# Designing a nanobody against ribonuclease VapC

A proline sits in a loop near the C-terminus of the target, the ribonuclease VapC from Haloarculaceae, with arginines on either side and helices nearby. The binder is a nanobody modelled against this surface. All structures and binding effects here come from computation, and none has been measured in a laboratory.

Target sequence: MILDACFLIDLLEGDDAAVAKLDEISDDLLVVPTLVYTEVAVGIDPETAAGKRFEEIMDGIPLAPYDGEATRHAVDVQRDLQSRGERIGAVDAMIAGIALARGEPIVTRNAGEFARTPVRVSPY

Starting nanobody: DVQLVESGGGLVQPGGSLRLSCAASGDTISSYNVGWYRQAPGKQRELVATILSGGSTYYADSVKGRFTISRDNAKNTVYLQMNSLRPEDTAVYYCNAQDYEGDVLIGDYWGQGTLVTVSS

Here is the predicted structure of the unmutated complex.
């Protein structure tokens, strides 16, 4: 299960749907894309309660890299979408690449731009 | 509710060909995103190929040029043509169908799988 930025933010805020989803998927292998970690962590002061809570959430969750295989998938997805005038955000394309390289769904509130990609979505 | 049934798996020699079918019932899947996934023993499930509702296709690097995904809307069926098969293609092959209403996923369906064995 690939965790998206909105899911991590909602968990930090104690959102009921995010907490219930985490409990539902607790037996699955959870990973966070390196890109998602960067996106969320930049907005958090590590010396605050929120920063310490973020570290606690992340302590048991491995990072999924944006490596060469993920990159090739991201290029294929965006090139196809671009050829149809349906380009998505660059970060979303890279997250899609990671998900495709792993063959795993993305846990997110809404599919959003992922609906136009071959990526599976697991909404909360 | 949509039900997916995979068929066409079997034993084949390296270099051989197979055609897998994913037949849907309970709804028309012409507007669904449909993918083939495979799982070899002791490995994680991986994406093989996808055909999107708009007809665009996507392939894993390991199968590109050898496998072709296609859709026959009249038969409510998605196919995976597998050519130049290799022992590393040995796996259980699963069909997945995702139904979107706009950007909202409203259905996510799996078949039970069909076994493909490539062995000399």
């Amino acid at each position: 299960m690939i965790l998206d930025a909105c899911f991590l933010i909602d968990l930090l805020e104690g959102d009921d749907a995010a907490v219930a989803k985490l409990d539902e998927i607790s037996d699955d292998l959870l990973v966070v894309p390196t890109l998602v970690y960067t996106e969320v962590a930049v907005g958090i002061d590590p010396e605050t309660a929120a920063g310490k809570r973020f570290e606690e959430i992340m302590d048991g969750i491995p990072l999924a890299p944006y490596d060469g295989e993920a990159t090739r998938h991201a290029v294929d997805v965006q090139r196809d979408l671009q050829s149809r005038g349906e380009r998505i955000g660059a970060v979303d394309a890279m997250i899609a690449g990671i998900a495709l390289a792993r063959g795993e769904p993305i846990v997110t509130r809404n599919a959003g731009e992922f609906a136009r990609t071959p990526v599976r979505v697991s909404p909360y | 509710d949509v039900q997916l049934v995979e068929s066409g798996g079997g034993l084949v020699q390296p270099g051989g060909s197979l055609r897998l079918s994913c037949a849907a019932s309970g709804d028309t899947i012409s507007s669904y995103n449909v993918g083939w996934y495979r799982q070899a023993p002791g490995k994680q499930r991986e994406l093989v190929a996808t055909i999107l509702s708009g007809g665009s296709t996507y392939y894993a690097d390991s199968v590109k040029g050898r496998f072709t995904i296609s859709r026959d809307n009249a038969k409510n069926t998605v196919y995976l043509q597998m050519n130049s098969l290799r022992p590393e293609d040995t796996a259980v092959y699963y069909c997945n169908a995702q139904d979107y209403e706009g950007d909202v996923l409203i259905g996510d369906y799996w078949g039970q799988g069909t076994l493909v064995t490539v062995s000399s």

Residues are numbered sequentially along each chain, without an antibody numbering scheme. At the outset, the binder's CDR2 covers target Pro118 and reaches the helical His73, Asp80 and Arg84. CDR3 runs past target Ala111, Gly112, Ala115 and Val121, while framework residues flank target Arg120. Each variant is made from the current lead, initially this design, and compared with it.

## Leucine 52 to tryptophan, glutamine 98 to glutamate

Binder Leu52, in CDR2, rests against target Thr117 and Pro118. Binder Gln98, in CDR3, lies along target Arg120 and hydrogen-bonds to the Val121 backbone. What follows from these mutations is a large predicted impairment of binding.

The variant cannot be placed reliably on the target. Tryptophan may be too bulky, or glutamate may miss the hydrogen-bond donor of the amide. The lead is unchanged.

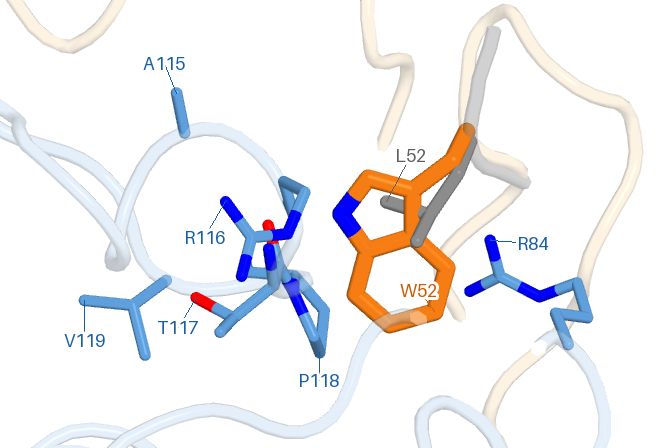
Leucine 52 to tryptophan, laid onto the earlier pose near target Thr117 and Pro118, with the old side chain gray, the new one orange and the target blue. Here and below, any dashes link polar atoms that lie close in one sampled model; the discussion ignores those that don't recur across predictions.

## Tyrosine 58 to arginine, tyrosine 100 to lysine

Binder Tyr58, in CDR2, contacts target His73, Leu100 and Pro118 and hydrogen-bonds to the histidine. Binder Tyr100, in CDR3, covers target Ala111 and Ala115. Predicted binding with the two mutations worsens sharply.

No dependable pose emerges. Both mutations put a positive charge on a largely nonpolar patch, a likely cost. Neither is kept.

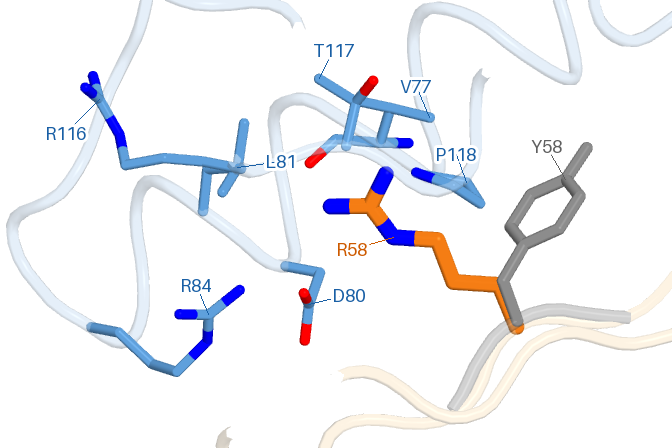
Tyrosine 58 to arginine, laid onto the earlier pose near target Asp80, Arg84 and Pro118.

## Asparagine 96 to isoleucine, aspartate 103 to phenylalanine

In the binder's CDR3, Asn96 touches target Arg120 and Asp103 touches target Gly112. This variant is predicted to bind the target worse.

Phe103 forms a backbone hydrogen bond with Gly112 and reaches target Arg116, but Ile96 only grazes Arg120, and binder Tyr37 loses its packing there. Nonpolar replacements may suit these arginine-rich surroundings poorly. The lead stands.

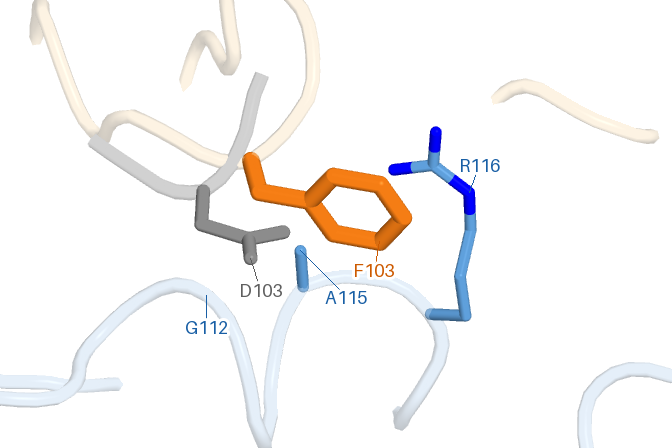
Aspartate 103 to phenylalanine, with target Gly112, Ala115 and Arg116.

## Leucine 52 to phenylalanine, aspartate 103 to asparagine

Binder Leu52 sits against target Thr117 and Pro118, and binder Asp103 against target Gly112. For this pair of mutations, computed binding is lower.

Phe52 extends to target Arg116, and Asn103 adds a backbone hydrogen bond with target Ala111. However, binder Asp61 loses its salt bridge to target Arg72, and binder Gln98 its bond to Val121. The nanobody may have shifted, trading established interactions for weaker ones. The variant is set aside.

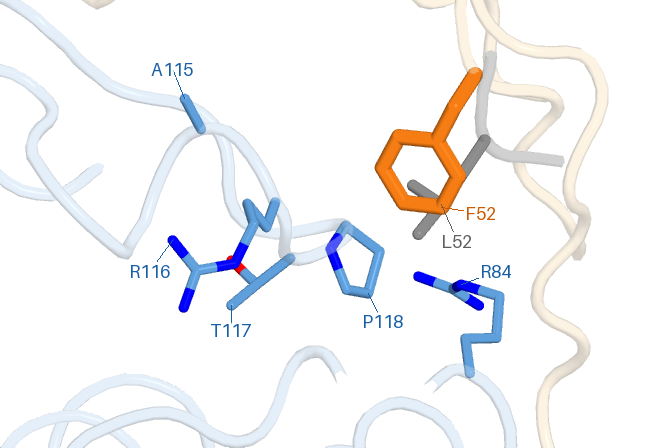
Leucine 52 to phenylalanine, with target Arg116, Thr117 and Pro118.

## Tyrosine 58 to glutamine, leucine 105 to valine

Binder Tyr58 spans target His73, Leu100 and Pro118, while binder Leu105, in CDR3, meets Pro123 on a target strand. When modelled, these mutations appear to impair binding greatly.

Val105 retains Pro123 and adds target Val121, but Gln58 touches only Pro118. Losing the ring's broad coverage is the likelier cause, and the current lead remains.

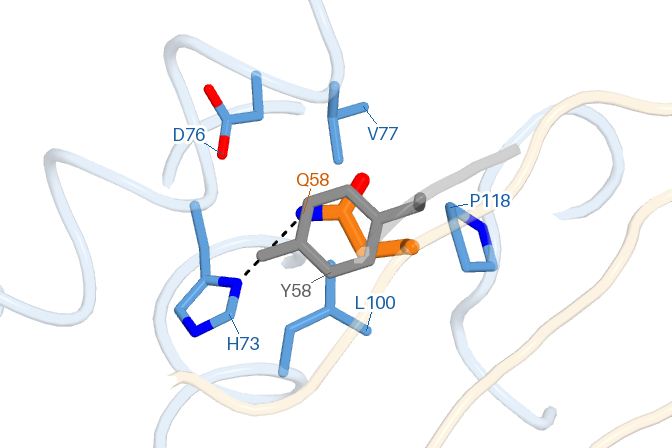
Tyrosine 58 to glutamine, with target His73, Leu100 and Pro118.

## Leucine 52 to valine, tyrosine 58 to alanine

Binder Leu52 and Tyr58 both contact target Pro118, with the tyrosine also reaching His73 and Leu100. The predicted result of shortening both is a severe impairment.

The model finds no convincing placement, plausibly because too little side chain remains to enclose the proline. Both mutations are dropped.

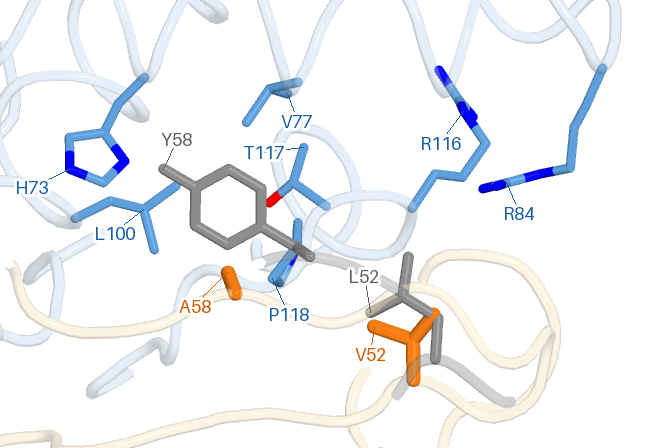
Tyrosine 58 to alanine and leucine 52 to valine, with target His73, Leu100, Thr117 and Pro118.

## Glutamine 98 to tyrosine, aspartate 103 to glycine

Binder Gln98 contacts target Arg120 and bonds to the Val121 backbone, and binder Asp103 touches target Gly112. With these mutations, modelled binding worsens greatly.

The pose is uncertain. Tyrosine may be unable to reproduce the amide's hydrogen bond, and glycine may loosen CDR3. The lead does not change.

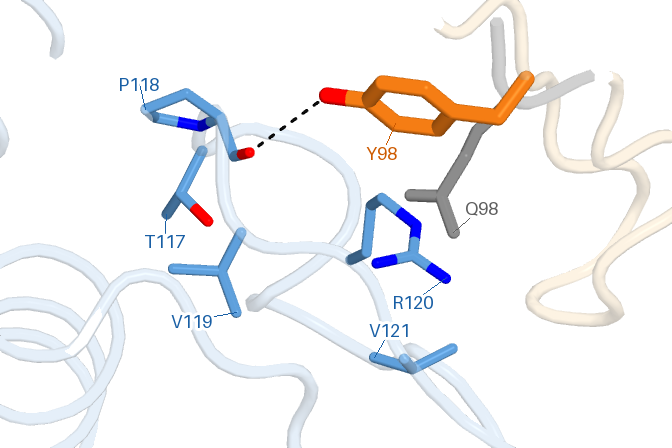
Glutamine 98 to tyrosine, with target Val119, Arg120 and Val121.

## Tyrosine 58 to serine, glycine 102 to tryptophan

Binder Tyr58 covers target His73, Leu100 and Pro118, whereas binder Gly102, in CDR3, just brushes target Ala115. The variant is expected to bind far worse.

Again there is no trustworthy pose. Serine offers a hydroxyl without the ring, which fits the earlier losses at position 58, although the tryptophan could also contribute. Neither is retained.

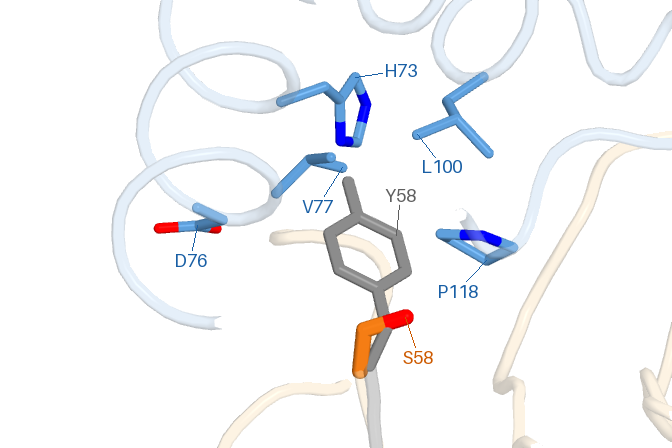
Tyrosine 58 to serine, laid onto the earlier pose near target His73, Leu100 and Pro118.

## Tyrosine 100 to phenylalanine, glycine 102 to methionine

Binder Tyr100 lies over target Ala111 and Ala115, and binder Gly102 skims Ala115. For this variant, predicted binding is higher.

Phe100 keeps both alanines and gains target Val121, while Met102 makes no lasting target contact. Binder Asp103 now forms a salt bridge with target Arg116, and binder Thr50 bonds to the Pro118 backbone. A ring without a hydroxyl probably suits this nonpolar patch, though methionine could help by reshaping the loop. The variant becomes the current lead.

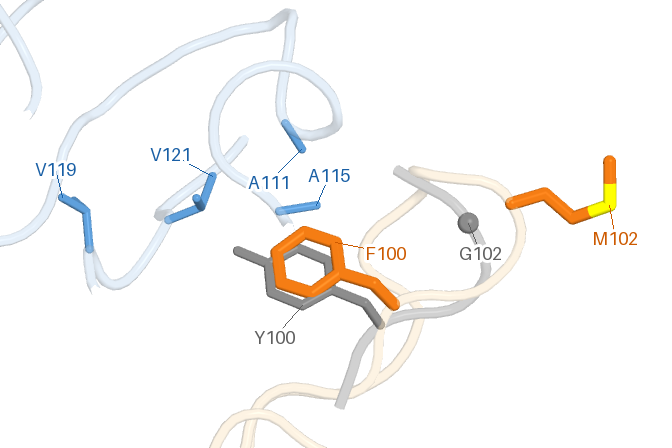
Tyrosine 100 to phenylalanine and glycine 102 to methionine, with target Ala111, Ala115 and Val121.

## Phenylalanine 100 to tryptophan, aspartate 103 to asparagine

Binder Phe100 covers target Ala111, Ala115 and Val121. Binder Asp103 pairs with target Arg116 and shares a backbone hydrogen bond with Gly112. These mutations appear, in the model, to impair binding severely.

Trp100 adds target Phe114, but Asn103 loses the backbone bond and reduces the salt bridge to a hydrogen bond. Binder Thr50 loses its bond to Pro118, and binder Leu47 separates from target Gly103. The larger ring, the missing charge or both may be responsible. The lead is kept.

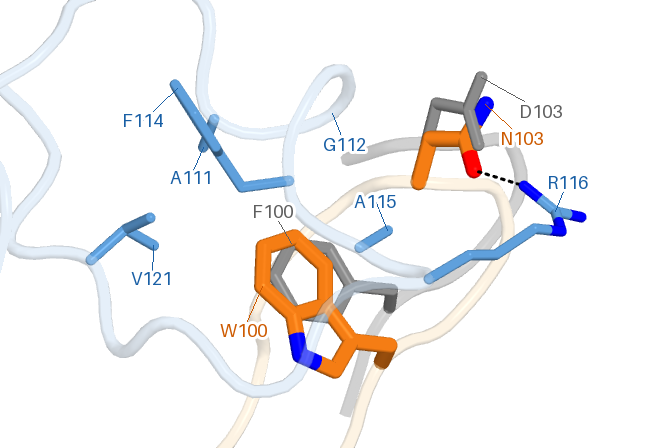
Phenylalanine 100 to tryptophan and aspartate 103 to asparagine, with target Ala111, Gly112, Phe114 and Arg116.

## Asparagine 33 to lysine, isoleucine 106 to valine

Binder Asn33, in CDR1, hydrogen-bonds to the backbone of target Ala115. Binder Ile106, in CDR3, has no persistent target contact. What follows for predicted binding is enhancement.

Lys33 bonds to the backbone of target Phe114, Ala115, Thr117 and Val119 and touches Pro118, while Val106 stays off the target. The long lysine probably brings its ammonium group among the loop's carbonyl oxygens, making it the likelier contributor, although it is not tested alone. Both mutations enter the lead.

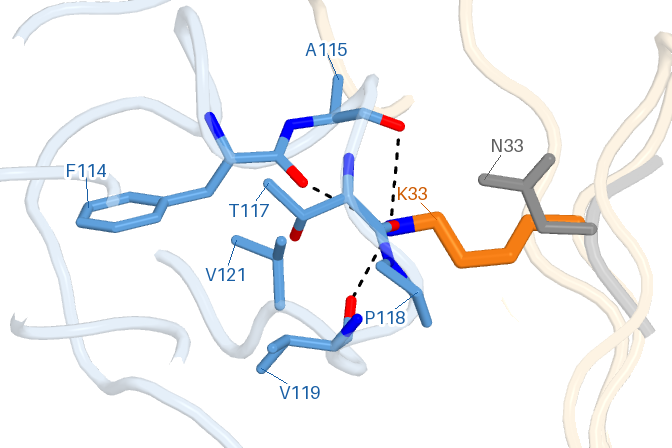
Asparagine 33 to lysine, with target Phe114, Ala115, Thr117 and Val119.

## Glycine 54 to serine, tyrosine 58 to phenylalanine

Binder Gly54, in CDR2, makes no regular target contact. Binder Tyr58 contacts target His73, Leu100 and Pro118, with a hydrogen bond to the histidine. Computed binding with these mutations improves.

Ser54 touches and hydrogen-bonds to target Arg84. Phe58 gives up the histidine bond but preserves the packing, suggesting that the ring matters more than its hydroxyl. The gain cannot be divided between the mutations, and both are carried forward.

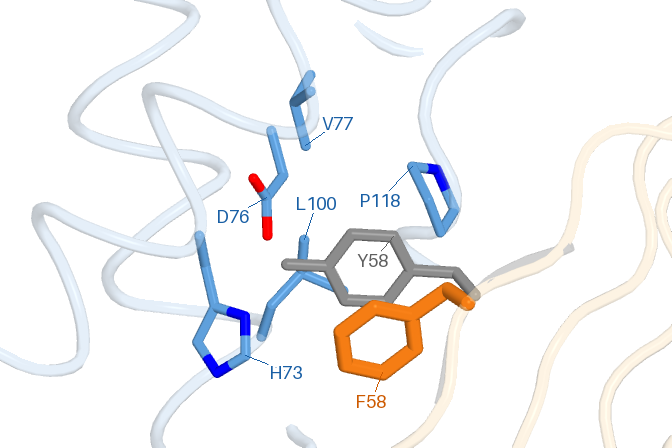
Tyrosine 58 to phenylalanine, with target His73, Leu100 and Pro118.

## Phenylalanine 100 to methionine, aspartate 103 to glutamate

Binder Phe100 rests on target Ala111, Ala115 and Val121, while binder Asp103 engages target Gly112 and Arg116. The variant is predicted to bind less well.

Both replacements preserve these contacts, including the salt bridge, so local contacts do not explain the decline. In the framework, binder Gln44 and Leu47 lose target Leu29 and Gly103, respectively, which may reflect a small shift. The lead stays.

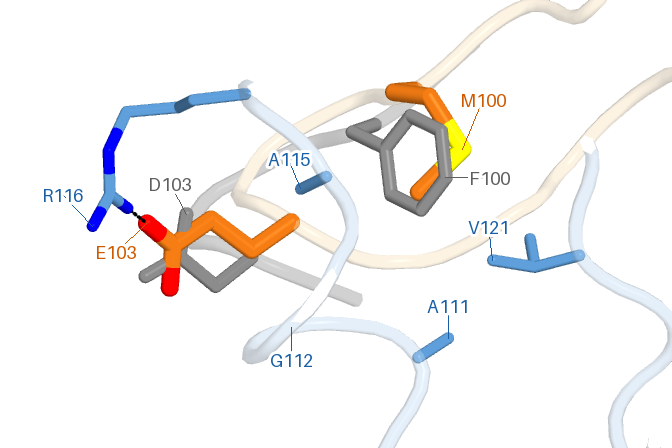
Aspartate 103 to glutamate and phenylalanine 100 to methionine, with target Ala111, Ala115, Arg116 and Val121.

## Asparagine 96 to isoleucine, leucine 105 to serine

Binder Asn96 now only brushes target Arg120, and binder Leu105 leans on target Pro123. For these mutations, expected binding is lower.

Ile96 makes fuller contact with Arg120, but Ser105 merely grazes target Ala111 and Pro123. Lost nonpolar contact is a plausible cause, though Ile96 also appears in an earlier weaker variant. Neither is adopted.

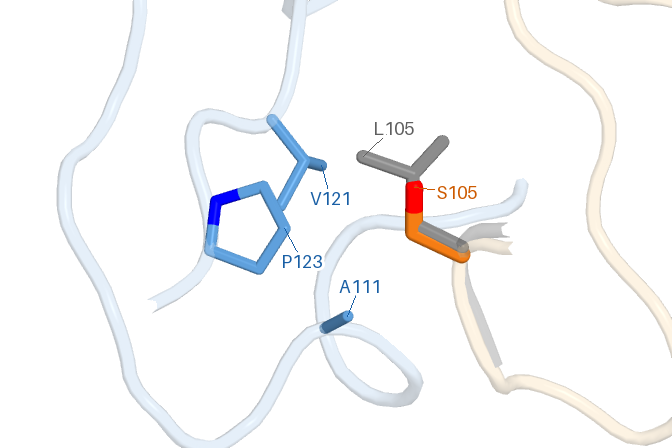
Leucine 105 to serine, with target Ala111, Val121 and Pro123.

## Leucine 52 to methionine, tyrosine 59 to serine

In the binder's CDR2, Leu52 now contacts target Thr117, and Tyr59 lightly touches target His73. The modelled mutations appear to leave binding about the same.

Met52 reaches target Arg116, Thr117 and Pro118, while Ser59 loses touch with the target. Flexible methionine seems an adequate substitute for leucine, and the tyrosine may contribute little. The current lead is retained.

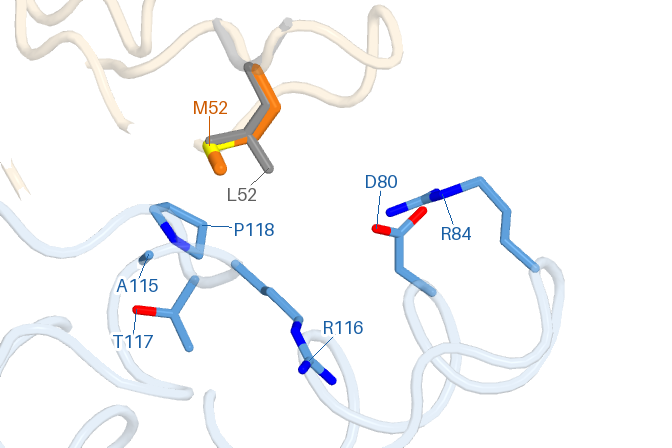
Leucine 52 to methionine, with target Arg116, Thr117 and Pro118.

## The final design and what the target favors

The best design carries Lys33, Ser54, Phe58, Phe100, Met102 and Val106. It is predicted to bind far better than the starting nanobody, and its interface is modelled with confidence.

Final nanobody: DVQLVESGGGLVQPGGSLRLSCAASGDTISSYKVGWYRQAPGKQRELVATILSSGSTFYADSVKGRFTISRDNAKNTVYLQMNSLRPEDTAVYYCNAQDFEMDVLVGDYWGQGTLVTVSS

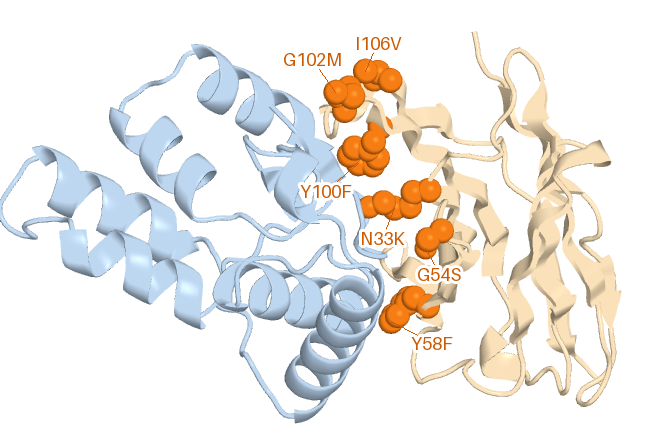
The final complex, with the target pale blue, the binder pale orange and the side chains that differ from the start as orange spheres.

The predictions favor phenylalanine on two largely nonpolar patches: binder position 58 against target His73, Leu100 and Pro118, and binder position 100 against target Ala111, Ala115 and Val121. Medium-sized nonpolar side chains suit binder positions 52 and 105, beside target Thr117 and Pro123.

Around these patches, the models favor well-placed polar groups. Binder Lys33 and Gln98 bond to the target backbone, and binder Ser54 and Ser56 meet target Arg84. Binder Asp61, Asp103 and Asp108 pair with target Arg72, Arg116 and Arg120, respectively, and binder Tyr37 and Trp110 also flank Arg120.

The predictions argue most consistently against removing the binder's ring at position 58 or replacing its Asp103. They also discourage replacing Gln98, aromatic bulk at 52, and lysine or tryptophan at 100. Because every variant combines two mutations, these preferences remain inferences, strongest where several variants agree.